Designing a minibinder for thioredoxin

The target is thioredoxin from Micrococcales: MTAKATTSATFEQDVLQADGPVLVDFWAEWCGPCRMVSPVLDEIAAENPDKITVLKLNVDENPDLAMKYQITSIPAMKVFDKGEVKTSIIGAKPKFALEQDLADYLK

The starting binder is: YYYRRRPSPREELREMVLLYLRDYYEKYKDRYGGDEDRIFDRIYDELYDMLRRYGDRELYDMFRRIPKREELREMYREYERIYR

Every structure and binding verdict here comes from computation, not from experiment.

Problem: Could editing binder Met50 to Arg in helix 2, with Gly55 to Met and Asp56 to Glu in the following loop, cost the binder some of its grip?

Solution: Yes, the predicted grip loosens. Originally, Met50 rests on target Met36, Gly55 grazes it, and Asp56 forms a salt bridge with target Arg35. The edited binder cannot be placed reliably, so its contacts are unknown and no single edit takes the blame. The starting design remains the baseline, the best so far.

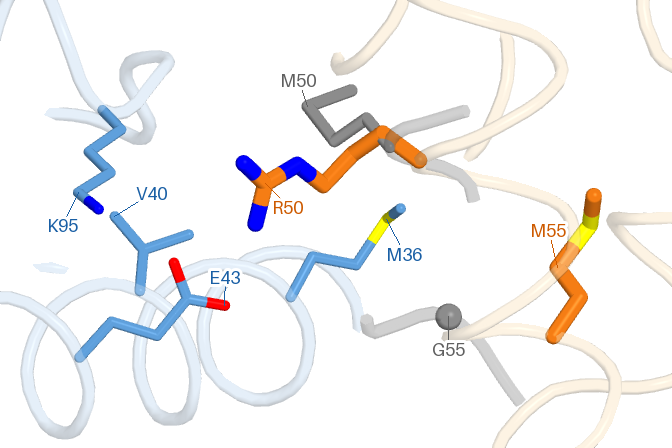
Met50 to Arg and Gly55 to Met near target Met36, Val40, Glu43 and Lys95, with old side chains gray, new ones orange and target residues blue. Only one of the repeated predictions is pictured each time, with dashes for its possible hydrogen bonds; only those that persist from model to model count as bonds in the text.

Problem: What is your verdict on Asp56 to Glu alone: a help, a hindrance, or neither?

Solution: Neither, really, by prediction. The longer acid keeps the salt bridge to target Arg35 and also lies against that side chain. Either acid apparently suits this positive partner, and the baseline stays.

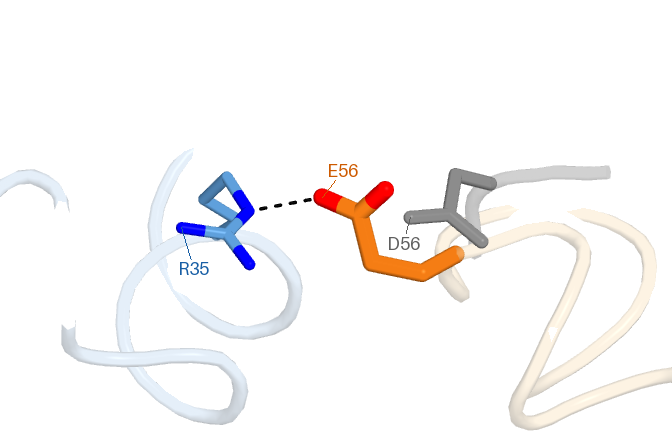
Asp56 to Glu beside target Arg35.

Problem: Does Glu12 to Gln, in helix 1, improve binding?

Solution: Yes, predicted binding improves. Glu12 touches target Gly32 and pairs with target Arg35. Gln12 gives up that salt bridge, but hydrogen bonds to the backbone of target Trp30 and Gly32 and packs against target Trp30 and Pro33. An amide can donate hydrogen bonds where a carboxylate cannot, which may suit this exposed backbone.

Elsewhere, binder Pro7 meets target Trp30, binder Leu19 meets target Gly91, and binder Tyr20 bonds to the backbone of target Lys93. Gln12 joins the baseline.

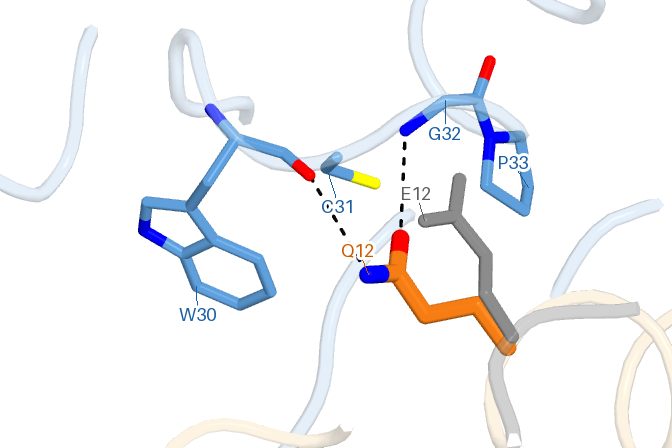
Glu12 to Gln by target Trp30, Cys31, Gly32 and Pro33, with the old binder laid onto the new pose.

Problem: Tighter or looser binding after Tyr2 to Asn, in the binder's opening loop?

Solution: Neither, the model says. Tyr2 only brushes target Ile71 and Thr72, and Asn2 finds no lasting partner, so there seems little to lose. Tyr2 stays.

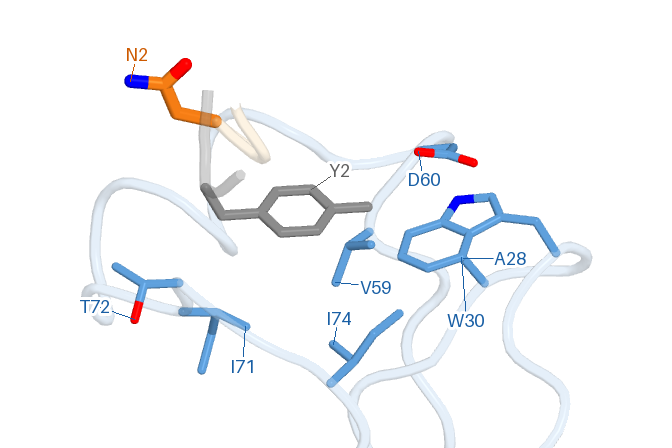
Tyr2 to Asn near target Val59, Ile71 and Thr72.

Problem: Can you say whether the binder attaches better after Leu19 to Phe, in helix 1?

Solution: No, it is predicted to attach about as before. Both side chains lie on target Gly91, so the ring finds no new partner, while binder Tyr20 loses its backbone bond to target Lys93. The baseline keeps Leu19.

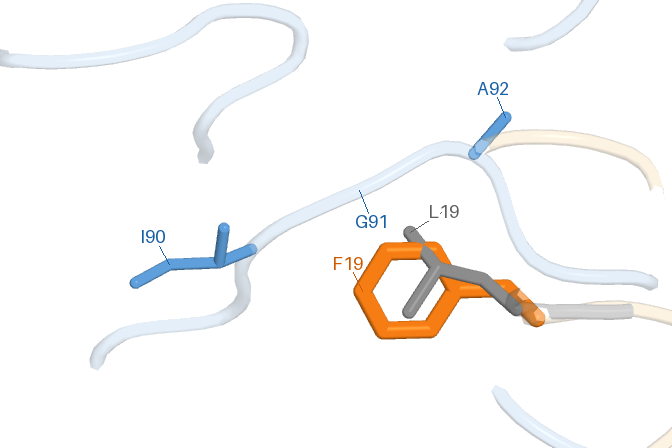
Leu19 to Phe beside target Ile90, Gly91 and Ala92.

Problem: Could Arg6 to Met and Asp56 to Trp in the loops, with Gln12 to Trp in helix 1, weaken the binder's hold?

Solution: Yes, the predicted hold is far weaker. The edits remove the side chains that form salt bridges with target Asp60 and Arg35, along with the amide that bonds to the backbone of target Trp30 and Gly32. No trustworthy arrangement of the complex emerges. Losing these polar anchors together is a plausible cause, but their shares cannot be separated here.

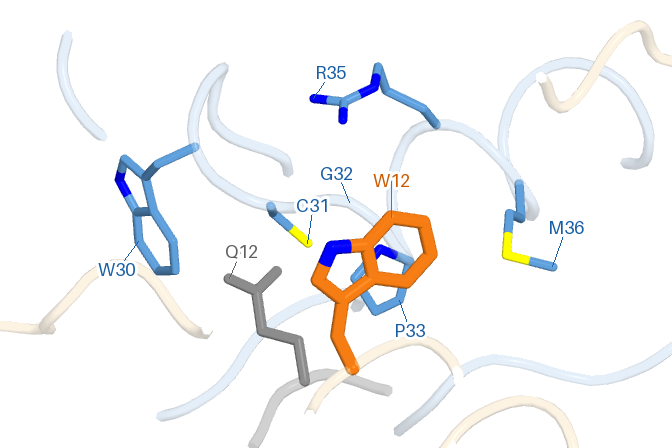
Gln12 to Trp near target Trp30, Gly32, Pro33 and Arg35.

Problem: Is Tyr54 to Val, in helix 2, a help, a hindrance, or neither?

Solution: A hindrance to modelled binding. Tyr54 spans target Met36, Pro39 and Val40 and hydrogen bonds to target Glu43. Val54 contacts only target Arg35 and Met36, and binder Tyr20 loses its backbone bond. Valine lacks both the reach and the hydroxyl, which probably matters along this target helix. Tyr54 stays.

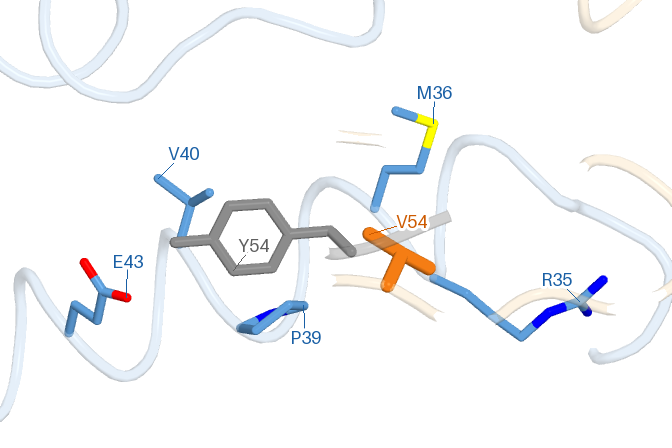
Tyr54 to Val against target Arg35, Met36, Pro39, Val40 and Glu43.

Problem: Does Arg6 to Met by itself improve binding?

Solution: No, it makes predicted binding worse. Methionine still leans on target Trp30, as arginine does, but cannot keep the salt bridge to target Asp60. This suggests that the charge adds something beyond packing, and Arg6 remains.

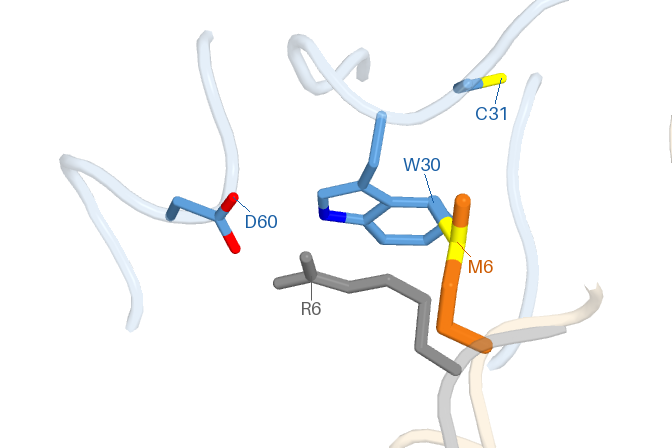
Arg6 to Met near target Trp30, Cys31 and Asp60.

Problem: Tighter or looser after Arg53 to Gln, in helix 2?

Solution: Neither, really, in the computation. The salt bridge to target Glu43 disappears, as does the backbone bond from binder Tyr20, and target Val40 trades contact with binder Tyr54 for binder Met50. This salt bridge looks dispensable, but the baseline is unchanged.

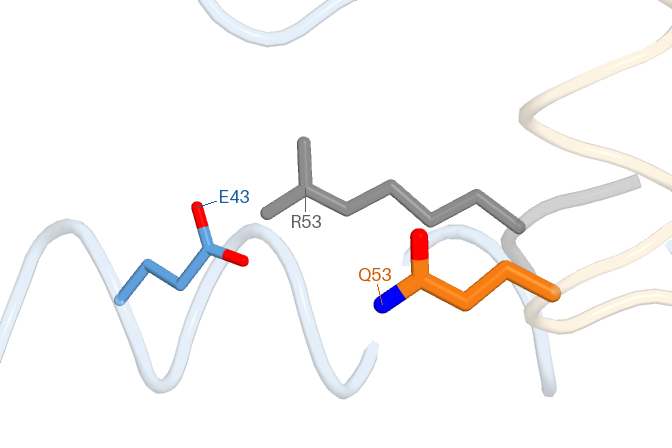
Arg53 to Gln opposite target Glu43.

Problem: Would you say the binder attaches better after Tyr20 to Phe, in helix 1?

Solution: No, modelled attachment is about the same. The ring still covers target Ala92, Lys93 and Pro94, and only the hydrogen bond to that lysine's backbone goes. The bond thus seems to add little. Tyr20 is retained.

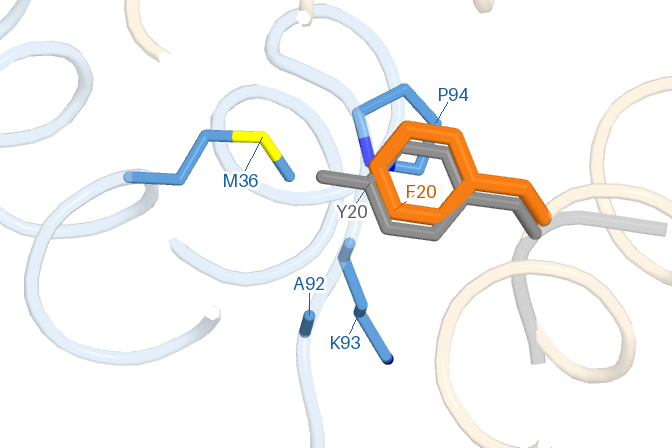
Tyr20 to Phe among target Met36, Ala92, Lys93 and Pro94.

Problem: Could Tyr24 to Ala, further along helix 1, cost the binder some grip?

Solution: Yes, the computed grip loosens. Tyr24 sits against target Pro94 and Phe96, which alanine hardly reaches. Binder Leu19 also leaves target Gly91, and binder Tyr20 loses target Ala92 and its backbone bond. Aromatic rings pack well against proline and phenylalanine, and this one may help seat the whole helix. It stays.

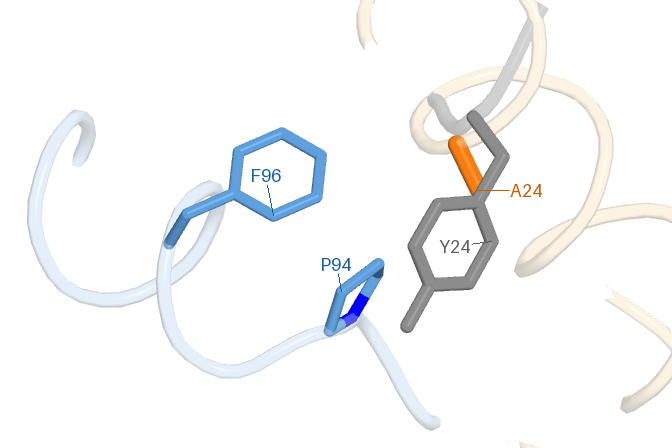
Tyr24 to Ala facing target Pro94 and Phe96.

Problem: What is your verdict on Leu51 to Trp, in helix 2: help, hindrance, or neither?

Solution: A help, according to the prediction. Yet Leu51 presses on target Met36 whereas Trp51 only skims it, and binder Tyr20 loses its backbone bond to target Lys93. The contacts do not explain the gain. Trp51 enters the baseline.

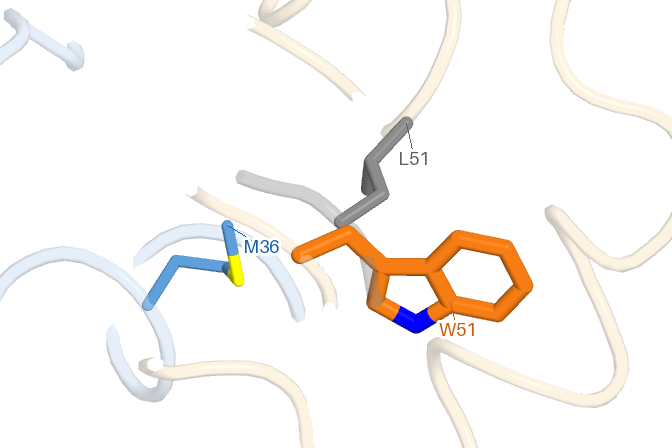
Leu51 to Trp beside target Met36.

Problem: Does Arg6 to Tyr, in the opening loop, improve binding?

Solution: No, binding is predicted to worsen. Both residues rest on target Trp30, while binder Leu59 gains target Arg35 and binder Asp23 loses target Ala97. Arg6 shows no salt bridge to target Asp60 in this baseline, so a preference for positive charge, though consistent with the methionine result, is tentative. Arg6 is kept.

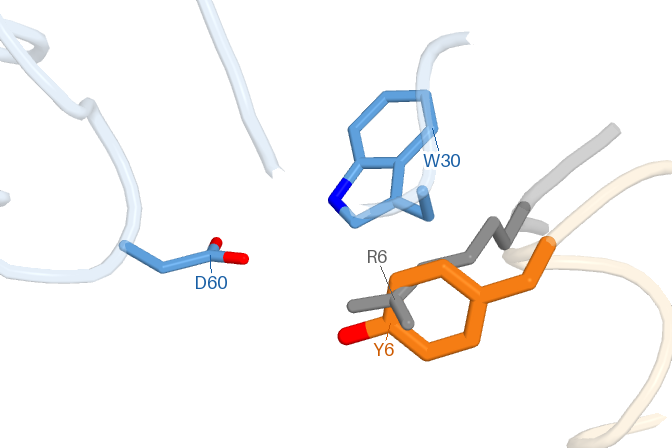
Arg6 to Tyr near target Trp30 and Asp60.

Problem: Tighter or looser after Tyr3 to Phe in the opening loop, with Leu19 to Met and Asp23 to Pro in helix 1?

Solution: Looser, as modelled. Position 3 has no stable partner either way. Met19 exchanges packing on target Gly91 for glancing contact with target Ile90 and Ala92. Pro23 keeps target Pro94 but swaps target Ala97 for Phe96, and binder Met16 loses target Ala92. Proline can distort a helix, though this trial cannot single it out. None of these edits is kept.

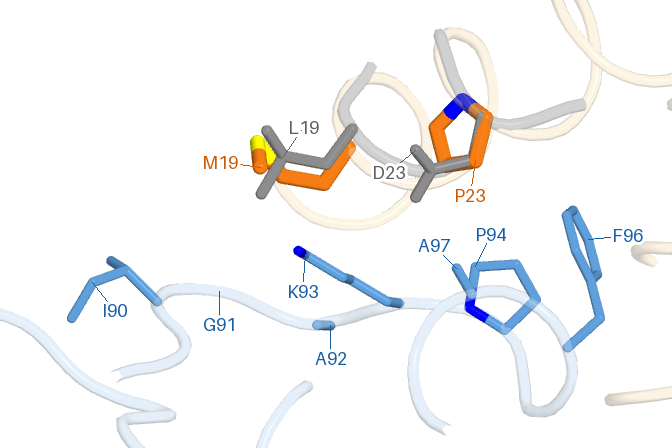
Asp23 to Pro and Leu19 to Met along target Gly91, Ala92, Pro94 and Phe96.

Problem: Can you say whether the binder attaches better after Tyr1 to Trp and Asp56 to Glu in the loops, with Trp51 to Phe in helix 2?

Solution: Yes, it is expected to attach better. Trp1 lightly meets target Ile71 and Thr72, where Tyr1 has no steady contact, and Phe51 settles onto target Met36, which Trp51 only skims. Glu56 lacks the old salt bridge to target Arg35 in this structure. Improved nonpolar packing may be responsible, but no edit can claim the credit alone. All three pass into the baseline.

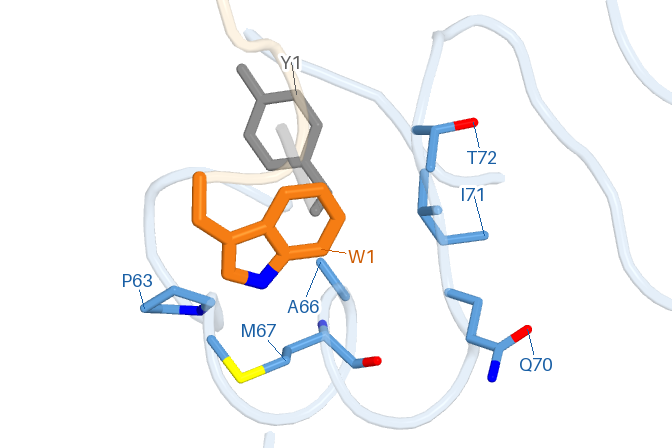
Tyr1 to Trp near target Met67, Ile71 and Thr72, with the old binder laid onto the new pose.

Problem: Could Asp23 to Met, in helix 1, loosen the binder's grip?

Solution: Yes, the predicted grip slackens. Met23 keeps target Pro94 and Ala97 and adds target Lys93, and binder Leu19 gains contacts too. However, binder Tyr20 comes off target Ala92 and Lys93, and binder Gln12 stops packing against target Trp30. The new contacts may displace more useful ones. Asp23 stays.

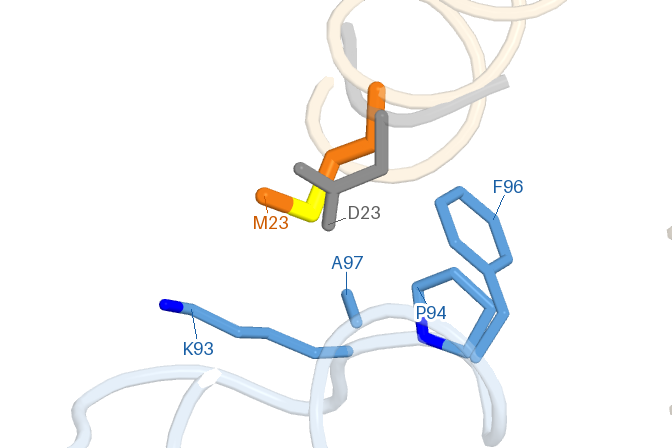
Asp23 to Met by target Lys93, Pro94, Phe96 and Ala97.

Problem: Is Met50 to Asp, in helix 2, a help, a hindrance, or neither?

Solution: A help to predicted binding. In this baseline Met50 merely grazes target Met36, and Asp50 is just as faint against target Met36 and Pro94. Elsewhere, binder Tyr20 gains target Met36 and binder Asp23 gains target Phe96, although binder Glu58 loses a salt bridge to target Arg35. The benefit may be indirect, with a shorter side chain letting helix 1 settle. Asp50 is carried forward.

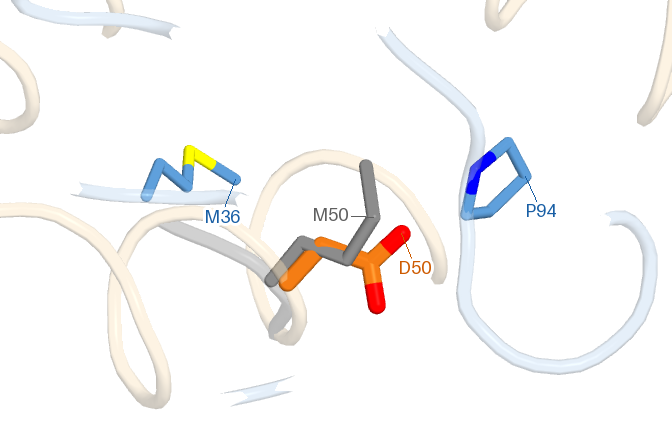
Met50 to Asp near target Met36 and Pro94.

Problem: Does Leu18 to Glu, in helix 1, improve binding?

Solution: No, computed binding worsens. Neither residue holds a contact with the target, and binder Arg22 even loses a like-charge approach to target Lys93. The contacts offer no explanation, and Leu18 remains.

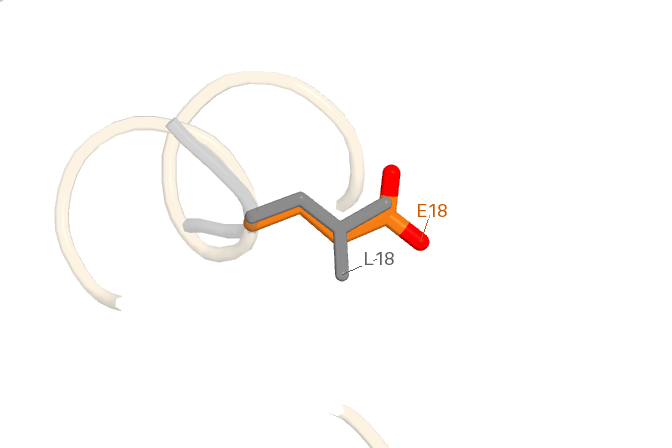
Leu18 to Glu, with no target residue close enough to draw.

Problem: Tighter or looser after Tyr3 to His and Glu56 to Asp in the loops, with Tyr24 to Trp in helix 1?

Solution: Looser, the model predicts. Position 3 still has no partner, and Trp24 covers target Pro94 and Phe96 as tyrosine does. Glu56 in this baseline both packs and pairs with target Arg35, whereas Asp56 keeps only the salt bridge. Binder Trp1 actually gains target Trp30 and Ile74, so the contacts reveal no clear culprit. The baseline stands.

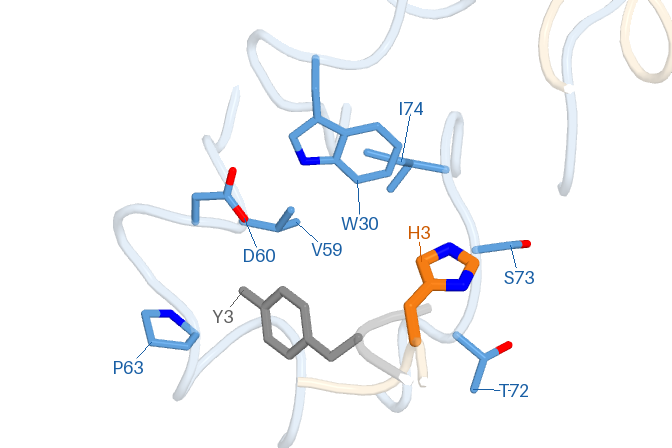
Tyr3 to His near target Trp30, Val59, Asp60 and Ile74.

The best design overall carries Tyr1 to Trp, Glu12 to Gln, Met50 to Asp, Leu51 to Phe and Asp56 to Glu. It is predicted to bind far better than the start, with a confidently modelled interface.

Its sequence is: WYYRRRPSPREQLREMVLLYLRDYYEKYKDRYGGDEDRIFDRIYDELYDDFRRYGERELYDMFRRIPKREELREMYREYERIYR

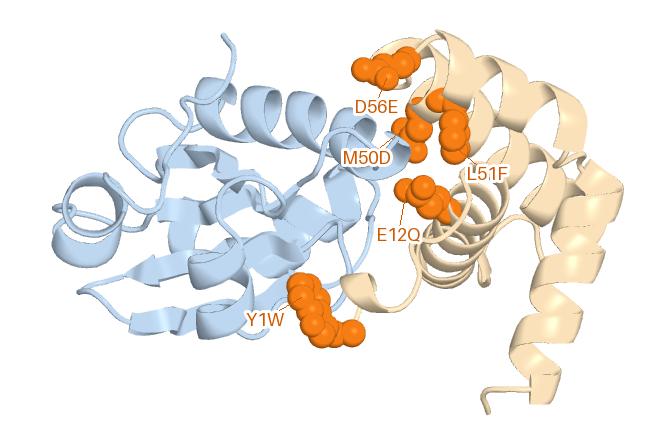
The final complex, with the target pale blue, the binder pale orange and side chains that differ from the start as orange spheres.

What, then, does this target want? Around target Trp30 and Pro33, the predictions favor a neutral amide at binder position 12, able to bond to the backbone, and arginine at position 6 over methionine or tyrosine. They favor tyrosine at binder position 24, against target Pro94 and Phe96, and at position 54, reaching target Pro39, Val40 and Glu43. Binder position 20 covers target Ala92 to Pro94 about equally well with tyrosine or phenylalanine.

Near target Met36, the predictions favor an aromatic residue at binder position 51 and aspartate at 50. Either acid at binder position 56 can pair with target Arg35, while binder Trp1 has support only as part of a combined change. Binder positions 2, 19 and 53 tolerate the single edits tried.

The predictions argue against shrinking binder Tyr24 or Tyr54, removing the polar side chains at 6, 12 and 56 together, or placing methionine at 23 or glutamate at 18. Above all, they favor a binder that bonds to the backbone at target Trp30 and keeps its rings against the neighboring nonpolar surface.